Redesigning a minibinder against a Larsenimonas DUF4174 protein

The target was a DUF4174 domain-containing protein from Larsenimonas, and the sequence used may cover just one domain of it.

Target sequence: MKLFGCFLLLTTALLGATSSYAREAANPLNADQWQARPLILITPSAGNSQYLRMRRELKNQQEDFDRRDMVLYTIESGIGYHDGAPMTDAETSALLNDLGTTPDSRVIVILIGKDGGKKVEQRGYVNPEQLFSTIDNMPMRQRESSR

Starting minibinder, 74 residues: MEVSEEELEALIAEARRRGDRLDLRVLQAYRYARRHFGGRDRAYYDRAINEFLRARRRGSRREMRRLQRRYFAY

Here is the predicted structure of the unmutated complex.
């Protein structure tokens, strides 16, 4: 609740707490909303075993991934990639600020819906089929696919 | 009861100004459904948004979240 932030102006005005909700302009998730389901993998190291396992398994299930309009973001030791292409520092910072996750030694797995809402946030390996099932159980997806 | 397009856009603008993420996401989801799911789904989502707006008028954040999960997650 940010209403008390506005009332306590002196403590929160310097931090922009009363600014309306909006993703920063550089945030690549802006273009994804109502178009795609971002999957974000954050790892302290590109060599992390759970991260590498997830990358391999996601690639092996690319058709299932694509059918659900998923797009992949990876943050490896603070360096961002979108579908394997490097992101700018501004884009990476905006994305990380939006996600608000605390660092972890394990891979952090975040799934964002087409509505922009966080649907999954888990520390450690997540089976890709669990992610697909989570998406398939969303009510607007169920009505869309039953057409 | 139908929410007019003008009323819907006003509600979205207000939710955006207030930074109310729950309200904004549900209203935008209804707008999306209204534009893309036409036909028999229109009445379904019209009823769903009316339930949501009633919960909103009552100030019930718990019911608003429940309705969002039931009807509007995407």

The site took in the target's Tyr21, a loop bearing Trp34, another loop from Gly113 to Gly117, and the stretch from Met138 to Ser145, which includes a short helix. Each mutant was built from the best design so far, called the reference, and compared with it. All structures and binding effects here are computed, and only experiments could confirm them.

1. R25E with D41I was predicted to weaken binding severely. In the reference, binder Arg25 in helix 2 hydrogen-bonded to the backbone of target Gly116 and lay against Gly117, while binder Asp41 in helix 3 formed a salt bridge with target Arg143. The mutant could not be placed reliably on the target. Glutamate cannot donate arginine's hydrogen bonds and isoleucine cannot form a salt bridge, so either replacement may have been responsible.

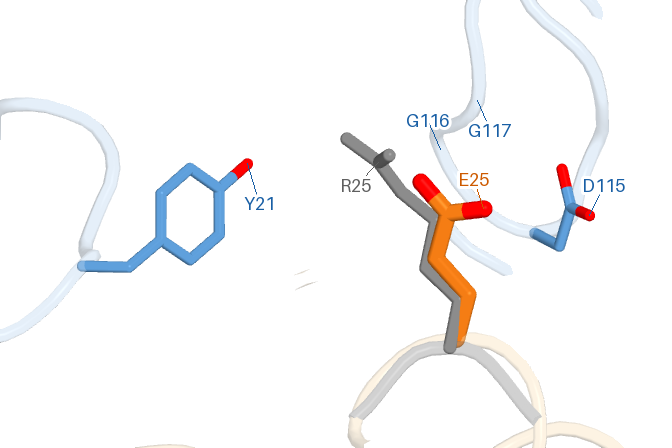
R25E, with the mutant laid onto the earlier design's pose, showing the old side chain in gray, the new one in orange, and target Tyr21, Asp115, Gly116 and Gly117 in blue. The close-ups each come from a single predicted structure, whose polar contacts are dashed; the discussion ignores those that don't recur across predictions.

2. R21E with D41S was predicted to strengthen binding. Binder Arg21 in helix 2 had rested on target Tyr21, whereas the glutamate made no lasting contact. Binder Ser41 traded the salt bridge with target Arg143 for a hydrogen bond to that residue's backbone, a job well suited to a short hydroxyl side chain. Binder Phe37 also gained contact with Arg143, while binder Phe72 left target Met140. Neither replacement could be credited alone, and both were carried into the new reference.

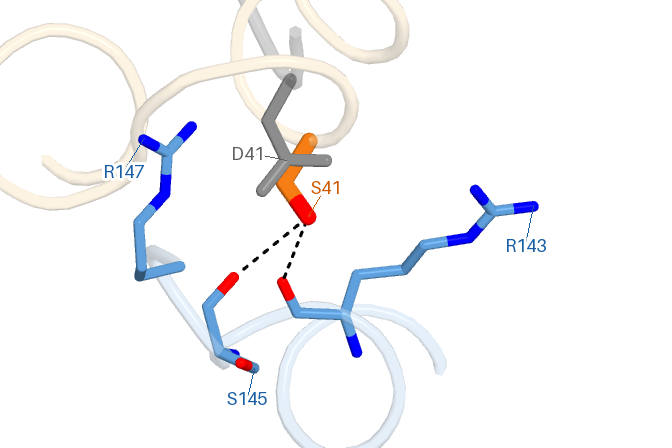
D41S beside target Arg143, Ser145 and Arg147.

3. Predicted binding fell sharply with F37T. Binder Phe37, in the loop after helix 2, had spread its ring across target Met140, Arg143 and Glu144, and the small, polar threonine held none of them. Binder Ala29 lost target Trp34 and binder Ser41 lost its hydrogen bond, although binder Gln28 found one with target Gln33. The ring probably helped to seat its neighbors too.

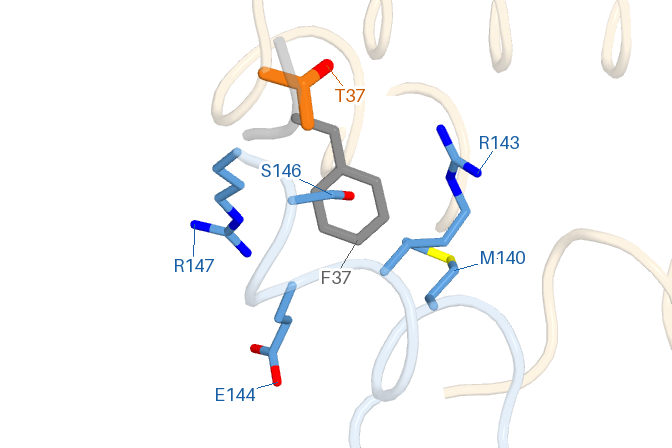
F37T with target Met140, Arg143, Glu144, Ser146 and Arg147.

4. R25A was also predicted to weaken binding greatly. In this reference, binder Arg25 hydrogen-bonded to the backbone of target Asp115 and Gly116. Alanine had no steady hold on the target, and the binder shifted position. Arginine's reach and hydrogen-bond donors seemed to outweigh any repulsion from nearby target Arg23, which would also fit the first mutant's result.

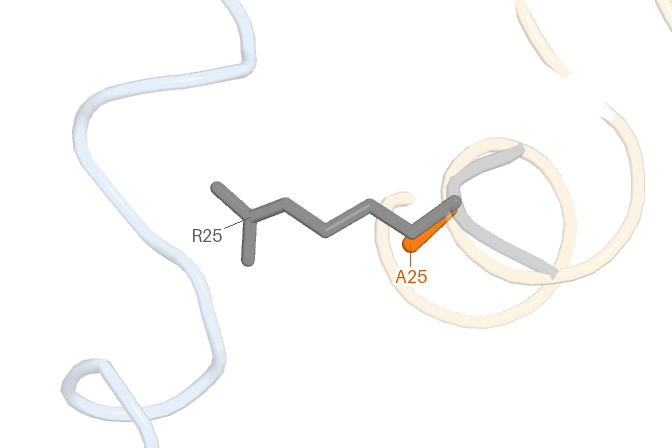
R25A, with the old binder laid onto the new pose and no target residue close enough to be drawn.

5. R69E left predicted binding essentially unchanged. Binder Arg69 in helix 4 only grazed target Pro139, and the glutamate did the same. Reversing the charge apparently mattered little at this edge of the interface, and the reference kept its arginine.

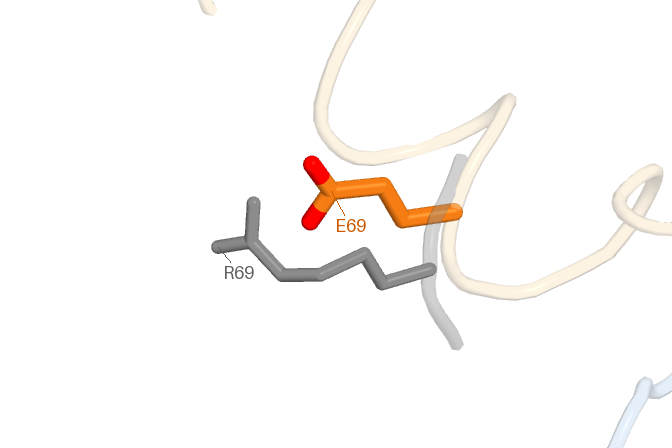
R69E, with no target residue near enough to appear.

6. Together, Q28W and S41D were predicted to weaken binding substantially. Binder Gln28 in helix 2 had lain against target Trp34, but the larger tryptophan only brushed Gln33 and Trp34. Binder Asp41 formed salt bridges with target Arg143 and Arg147, and binder Ala73 gained target Met138. However, binder Ala29 lost both Trp34 and Met140, and binder Phe37 lost Met140. The salt bridges apparently did not make up for the poorer packing, though the two replacements could not be judged separately.

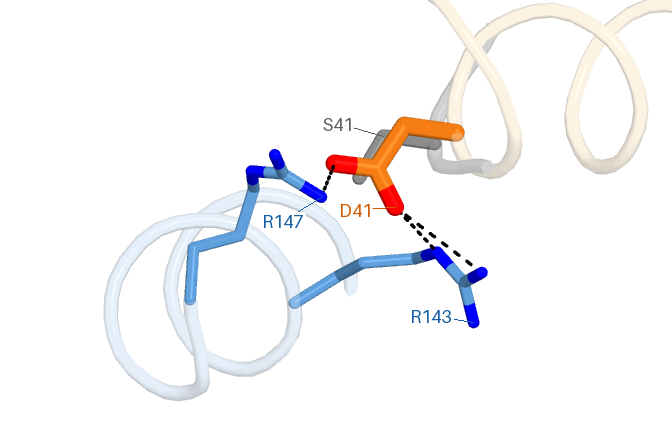
S41D with target Arg143 and Arg147, the old binder laid onto the new pose.

7. R69K made no appreciable difference to predicted binding. Lysine kept the positive charge at this binder position and the same faint touch on target Pro139. As with glutamate, the side chain seemed to contribute little, and the reference stood.

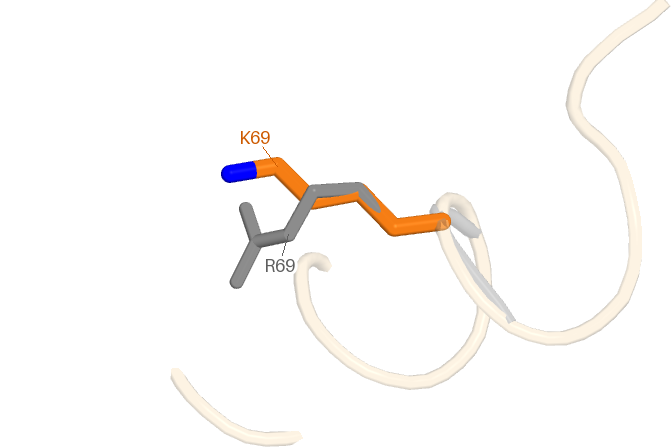
R69K, with the old binder laid onto the new pose and no target residue within drawing range.

8. A large loss of binding was predicted for H36Y. Binder His36, at the end of helix 2, had no steady target contact, and tyrosine just reached target Arg147. Binder Ser41 lost its hydrogen bond to the backbone of target Arg143. The bigger ring may have disturbed the adjoining loop, but these contacts did not fully explain so large an effect.

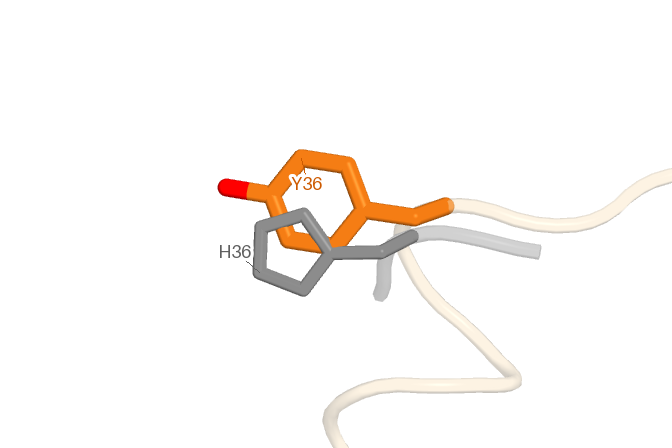
H36Y, with no target residue close enough to be shown.

9. Y45R was predicted to make binding far weaker. Binder Tyr45 in helix 3 had packed against target Met140 and Arg143, and with arginine there the model found no dependable pose. An aromatic ring can lie against both methionine and arginine. The replacement removed that surface and probably brought a repelling positive charge close to Arg143.

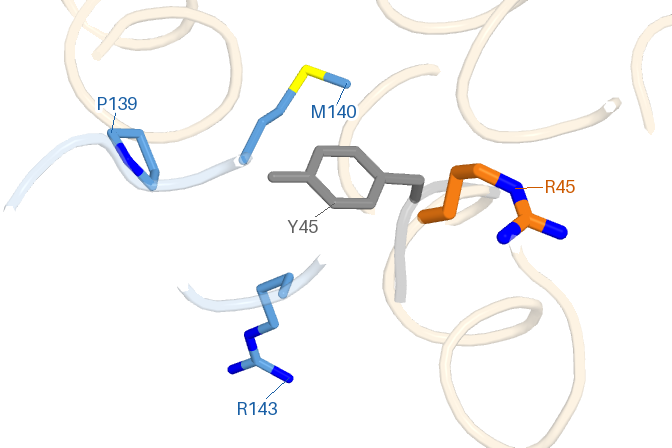
Y45R near target Pro139, Met140 and Arg143, with the mutant laid onto the earlier design's pose.

10. With G38M, predicted binding dropped steeply. Binder Gly38, next to Phe37 in the loop, made only a glancing contact with target Ser146, yet the mutant's placement became uncertain. Glycine allows backbone angles that other residues disfavor, so methionine may have distorted the turn or simply lacked room.

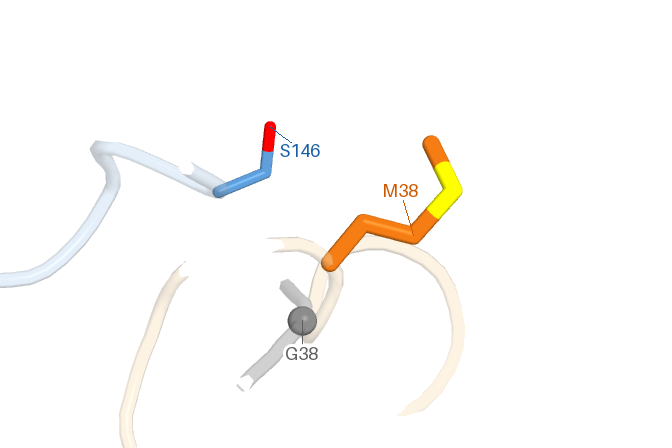
G38M near target Ser146, with the mutant laid onto the earlier design's pose.

11. A73I was predicted to strengthen binding. Binder Ala73, in the C-terminal tail, had packed against target Pro139 and shared a backbone-to-backbone hydrogen bond with target Met140. Isoleucine kept both and also reached target Lys119 and Met138. Its branched hydrocarbon likely filled space that alanine left open, against methionine and the nonpolar stem of lysine. This mutant became the reference.

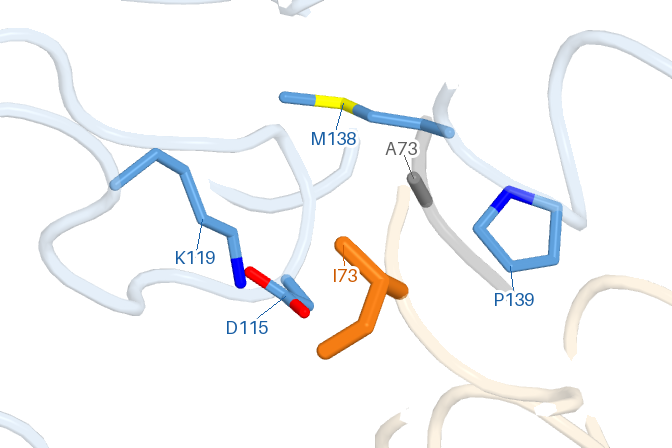
A73I among target Asp115, Lys119, Met138 and Pro139.

12. F37I was predicted to weaken binding. Binder Ile37 still touched target Met140 but lost phenylalanine's contacts with Arg143 and Glu144. The hydrogen bond from binder Ser41 moved from the backbone of target Arg143 to its side chain. Taken with the larger loss for threonine, this suggested that a hydrophobic side chain did part of the job and a broad ring did more.

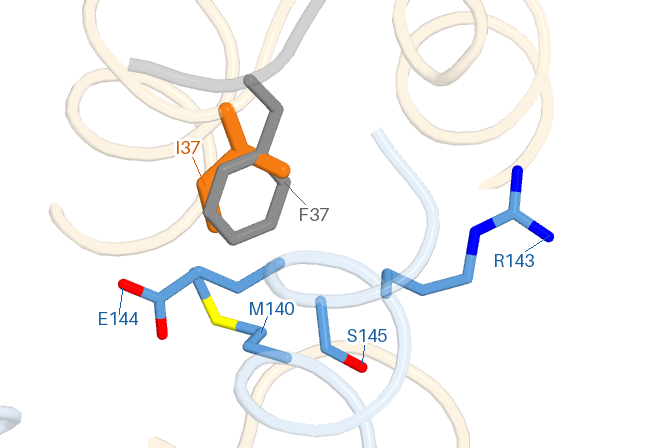
F37I with target Met140, Arg143, Glu144 and Ser145.

13. For I73Y, the prediction was much weaker binding. Binder Tyr73 touched the same target residues as isoleucine, Lys119, Met138 and Pro139, and kept the backbone hydrogen bond with Met140. Elsewhere, binder Ala29 lost target Trp34 and binder Phe37 lost target Arg143, while binder Arg25 gained packing against target Gly116. The ring may have been too large for a spot that suited isoleucine, nudging the rest of the interface out of place.

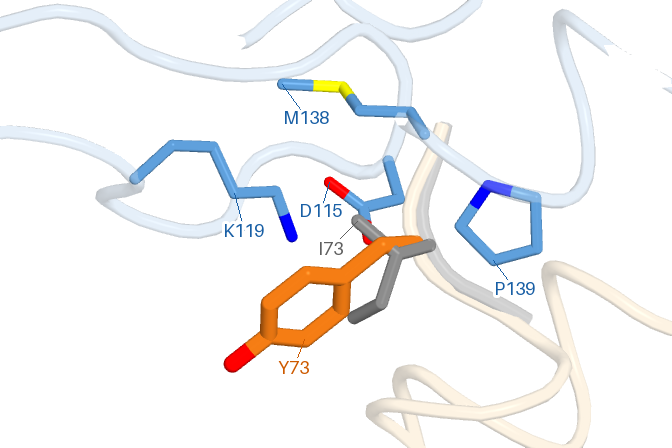
I73Y among target Asp115, Lys119, Met138 and Pro139.

14. Predicted binding stayed about level with Q28E. Binder Glu28 packed against target Trp34 as glutamine had, and added a hydrogen bond to target Gln33. The similar shape probably preserved the fit, while an exposed hydrogen bond often gains little because it competes with water. The reference kept Gln28.

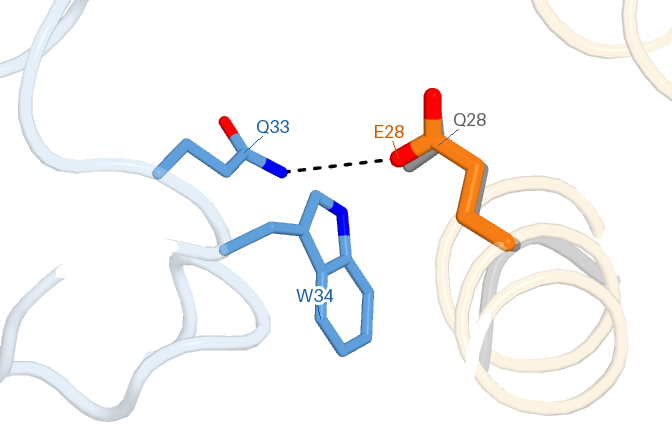
Q28E beside target Gln33 and Trp34.

15. The pair R18M and A33W was predicted to weaken binding heavily. Binder position 18, in helix 1, had no steady target contact with either side chain. In helix 2, binder Ala33 had only skimmed target Met140, whereas tryptophan packed against Met140, Arg143 and Glu144. Meanwhile binder Phe37 lost Met140 and Arg143, and binder Ser41 lost its hydrogen bond. Tryptophan seemed to compete for the surface that Phe37 already covered, although an effect of R18M could not be excluded.

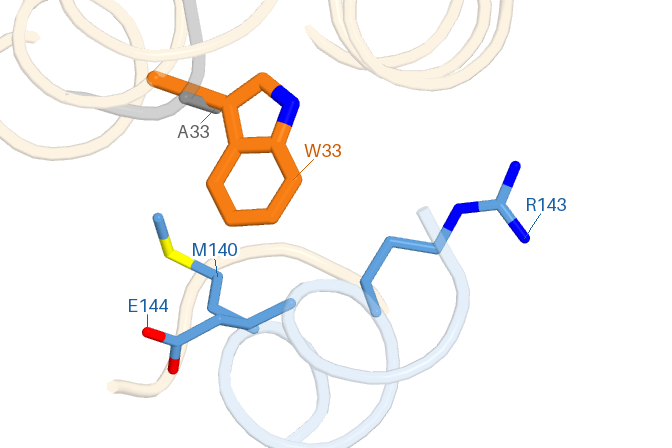
A33W against target Met140, Arg143 and Glu144.

16. Weaker binding was predicted for Y74F. The binder's last residue, Tyr74, nestled among target Trp34, Lys114, Met140, Arg141 and Glu144, hydrogen-bonding to Glu144 and, through its backbone, to Arg37. Phenylalanine kept that packing and the backbone bond, and added packing with target Arg37 and backbone hydrogen bonds to Lys114 and Asp115. However, the bond to Glu144 disappeared, as did that from binder Ser41 to target Arg143. The tyrosine hydroxyl was apparently worth more than the added contacts.

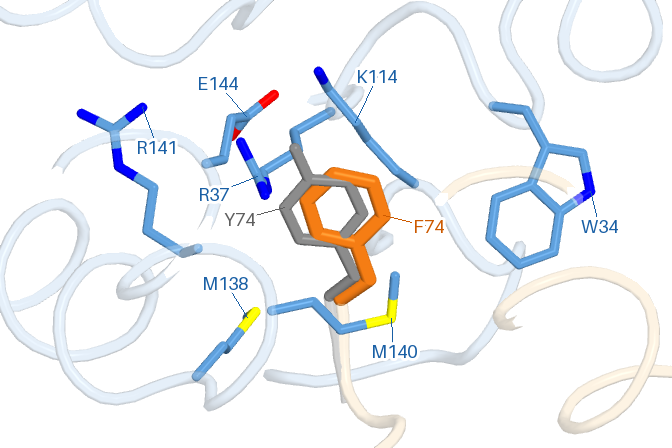
Y74F surrounded by target Trp34, Arg37, Lys114, Met138, Met140, Arg141 and Glu144.

17. R70P was predicted to weaken binding drastically. Binder Arg70 in helix 4 had only a marginal contact with target Pro139, but the mutant gave no trustworthy complex. Proline lacks the backbone hydrogen that helices rely on, so it probably disrupted the helix leading into the binder's tail.

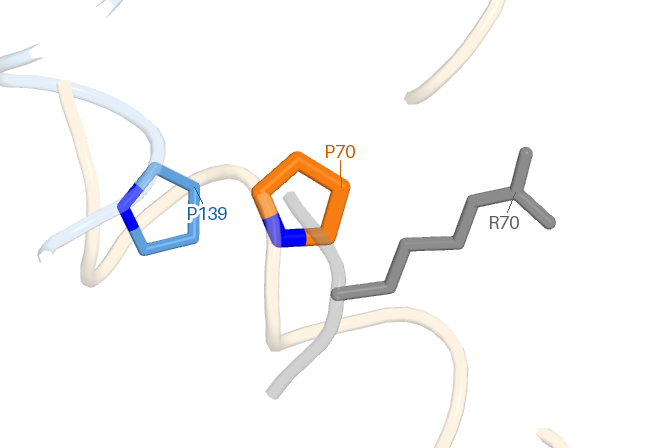
R70P near target Pro139, with the mutant laid onto the earlier design's pose.

18. Combining L24P and Y71F gave far weaker predicted binding. Binder Leu24 in helix 2 had lightly touched target Tyr21, and proline made no steady contact. Binder Phe71 in helix 4 grazed target Pro139 and Met140 just as tyrosine had, while binder Phe37 lost Met140. A proline distorting helix 2 was a plausible cause, but neither replacement was tested alone.

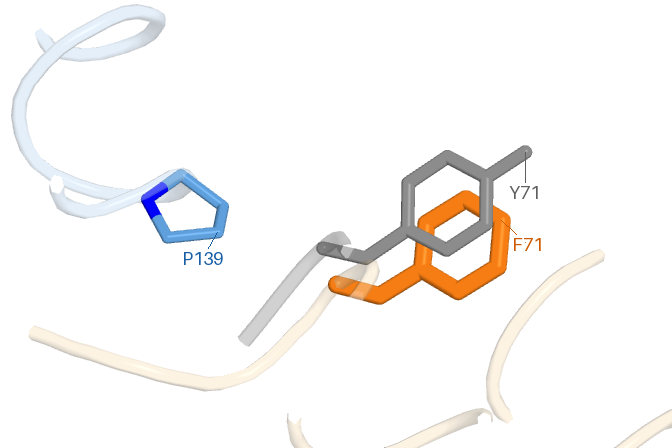
Y71F near target Pro139.

19. R18Q with Y45Q was predicted to weaken binding. Binder position 18 again stayed clear of the target, while binder Gln45 retained only a light touch on target Met140 and Arg143, where tyrosine had packed. Losing the ring was the likelier cause, though it was not isolated. The milder loss than with Y45R would fit a neutral side chain escaping repulsion from Arg143.

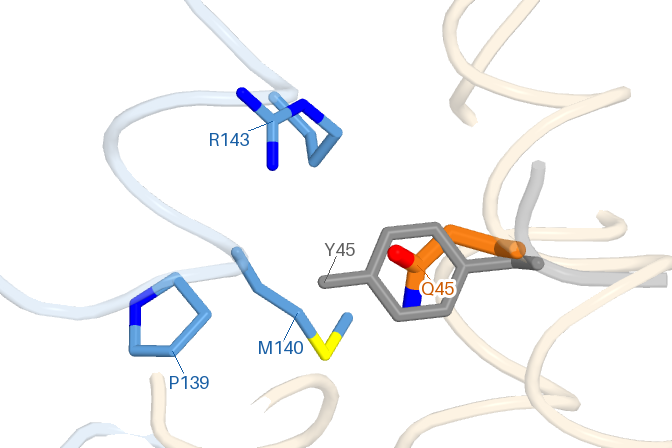
Y45Q with target Pro139, Met140 and Arg143.

The best design overall was mutant 11, carrying R21E, D41S and A73I. It was predicted to bind more strongly than the starting design, and its interface was modelled with confidence.

Final sequence: MEVSEEELEALIAEARRRGDELDLRVLQAYRYARRHFGGRSRAYYDRAINEFLRARRRGSRREMRRLQRRYFIY

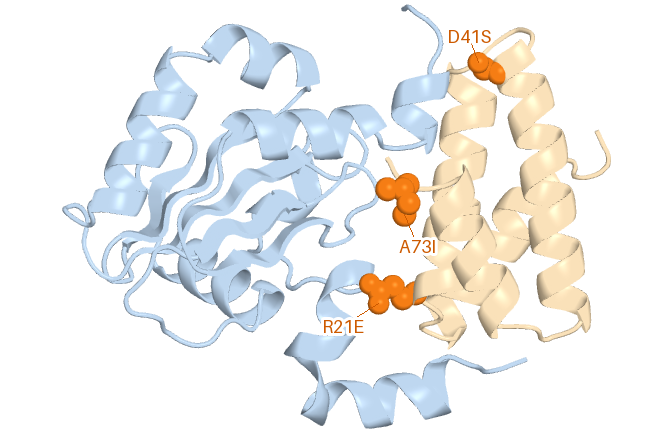
The whole final complex, with the target in pale blue, the binder in pale orange and the side chains that differ from the start as orange spheres.

For this target, the predictions favored a binder that closely covered target Met140 and its neighbors. That meant aromatic rings at binder Phe37 and Tyr45 against target Met140 and Arg143, a medium-sized hydrophobic side chain at binder Ile73, and binder Tyr74 with its hydroxyl available to target Glu144. Binder Arg25 was favored for reaching the backbone around target Gly116. Binder Gln28, Ala29 and Tyr32 covered target Trp34, with glutamate tolerated at position 28. Binder Ser41 suited the backbone of target Arg143, though its benefit was seen only alongside Glu21, and binder position 69 accepted either charge.

The predictions argued against giving up the rings at binder positions 37 and 45 or the arginine at 25, and against enlarging His36, Gly38 or Ile73. Tryptophan at 28 or 33 was also disfavored, though tested only with other replacements, as was proline in the binder's helices. New contacts were best avoided when they came at the expense of the existing packing on target Trp34 and Met140.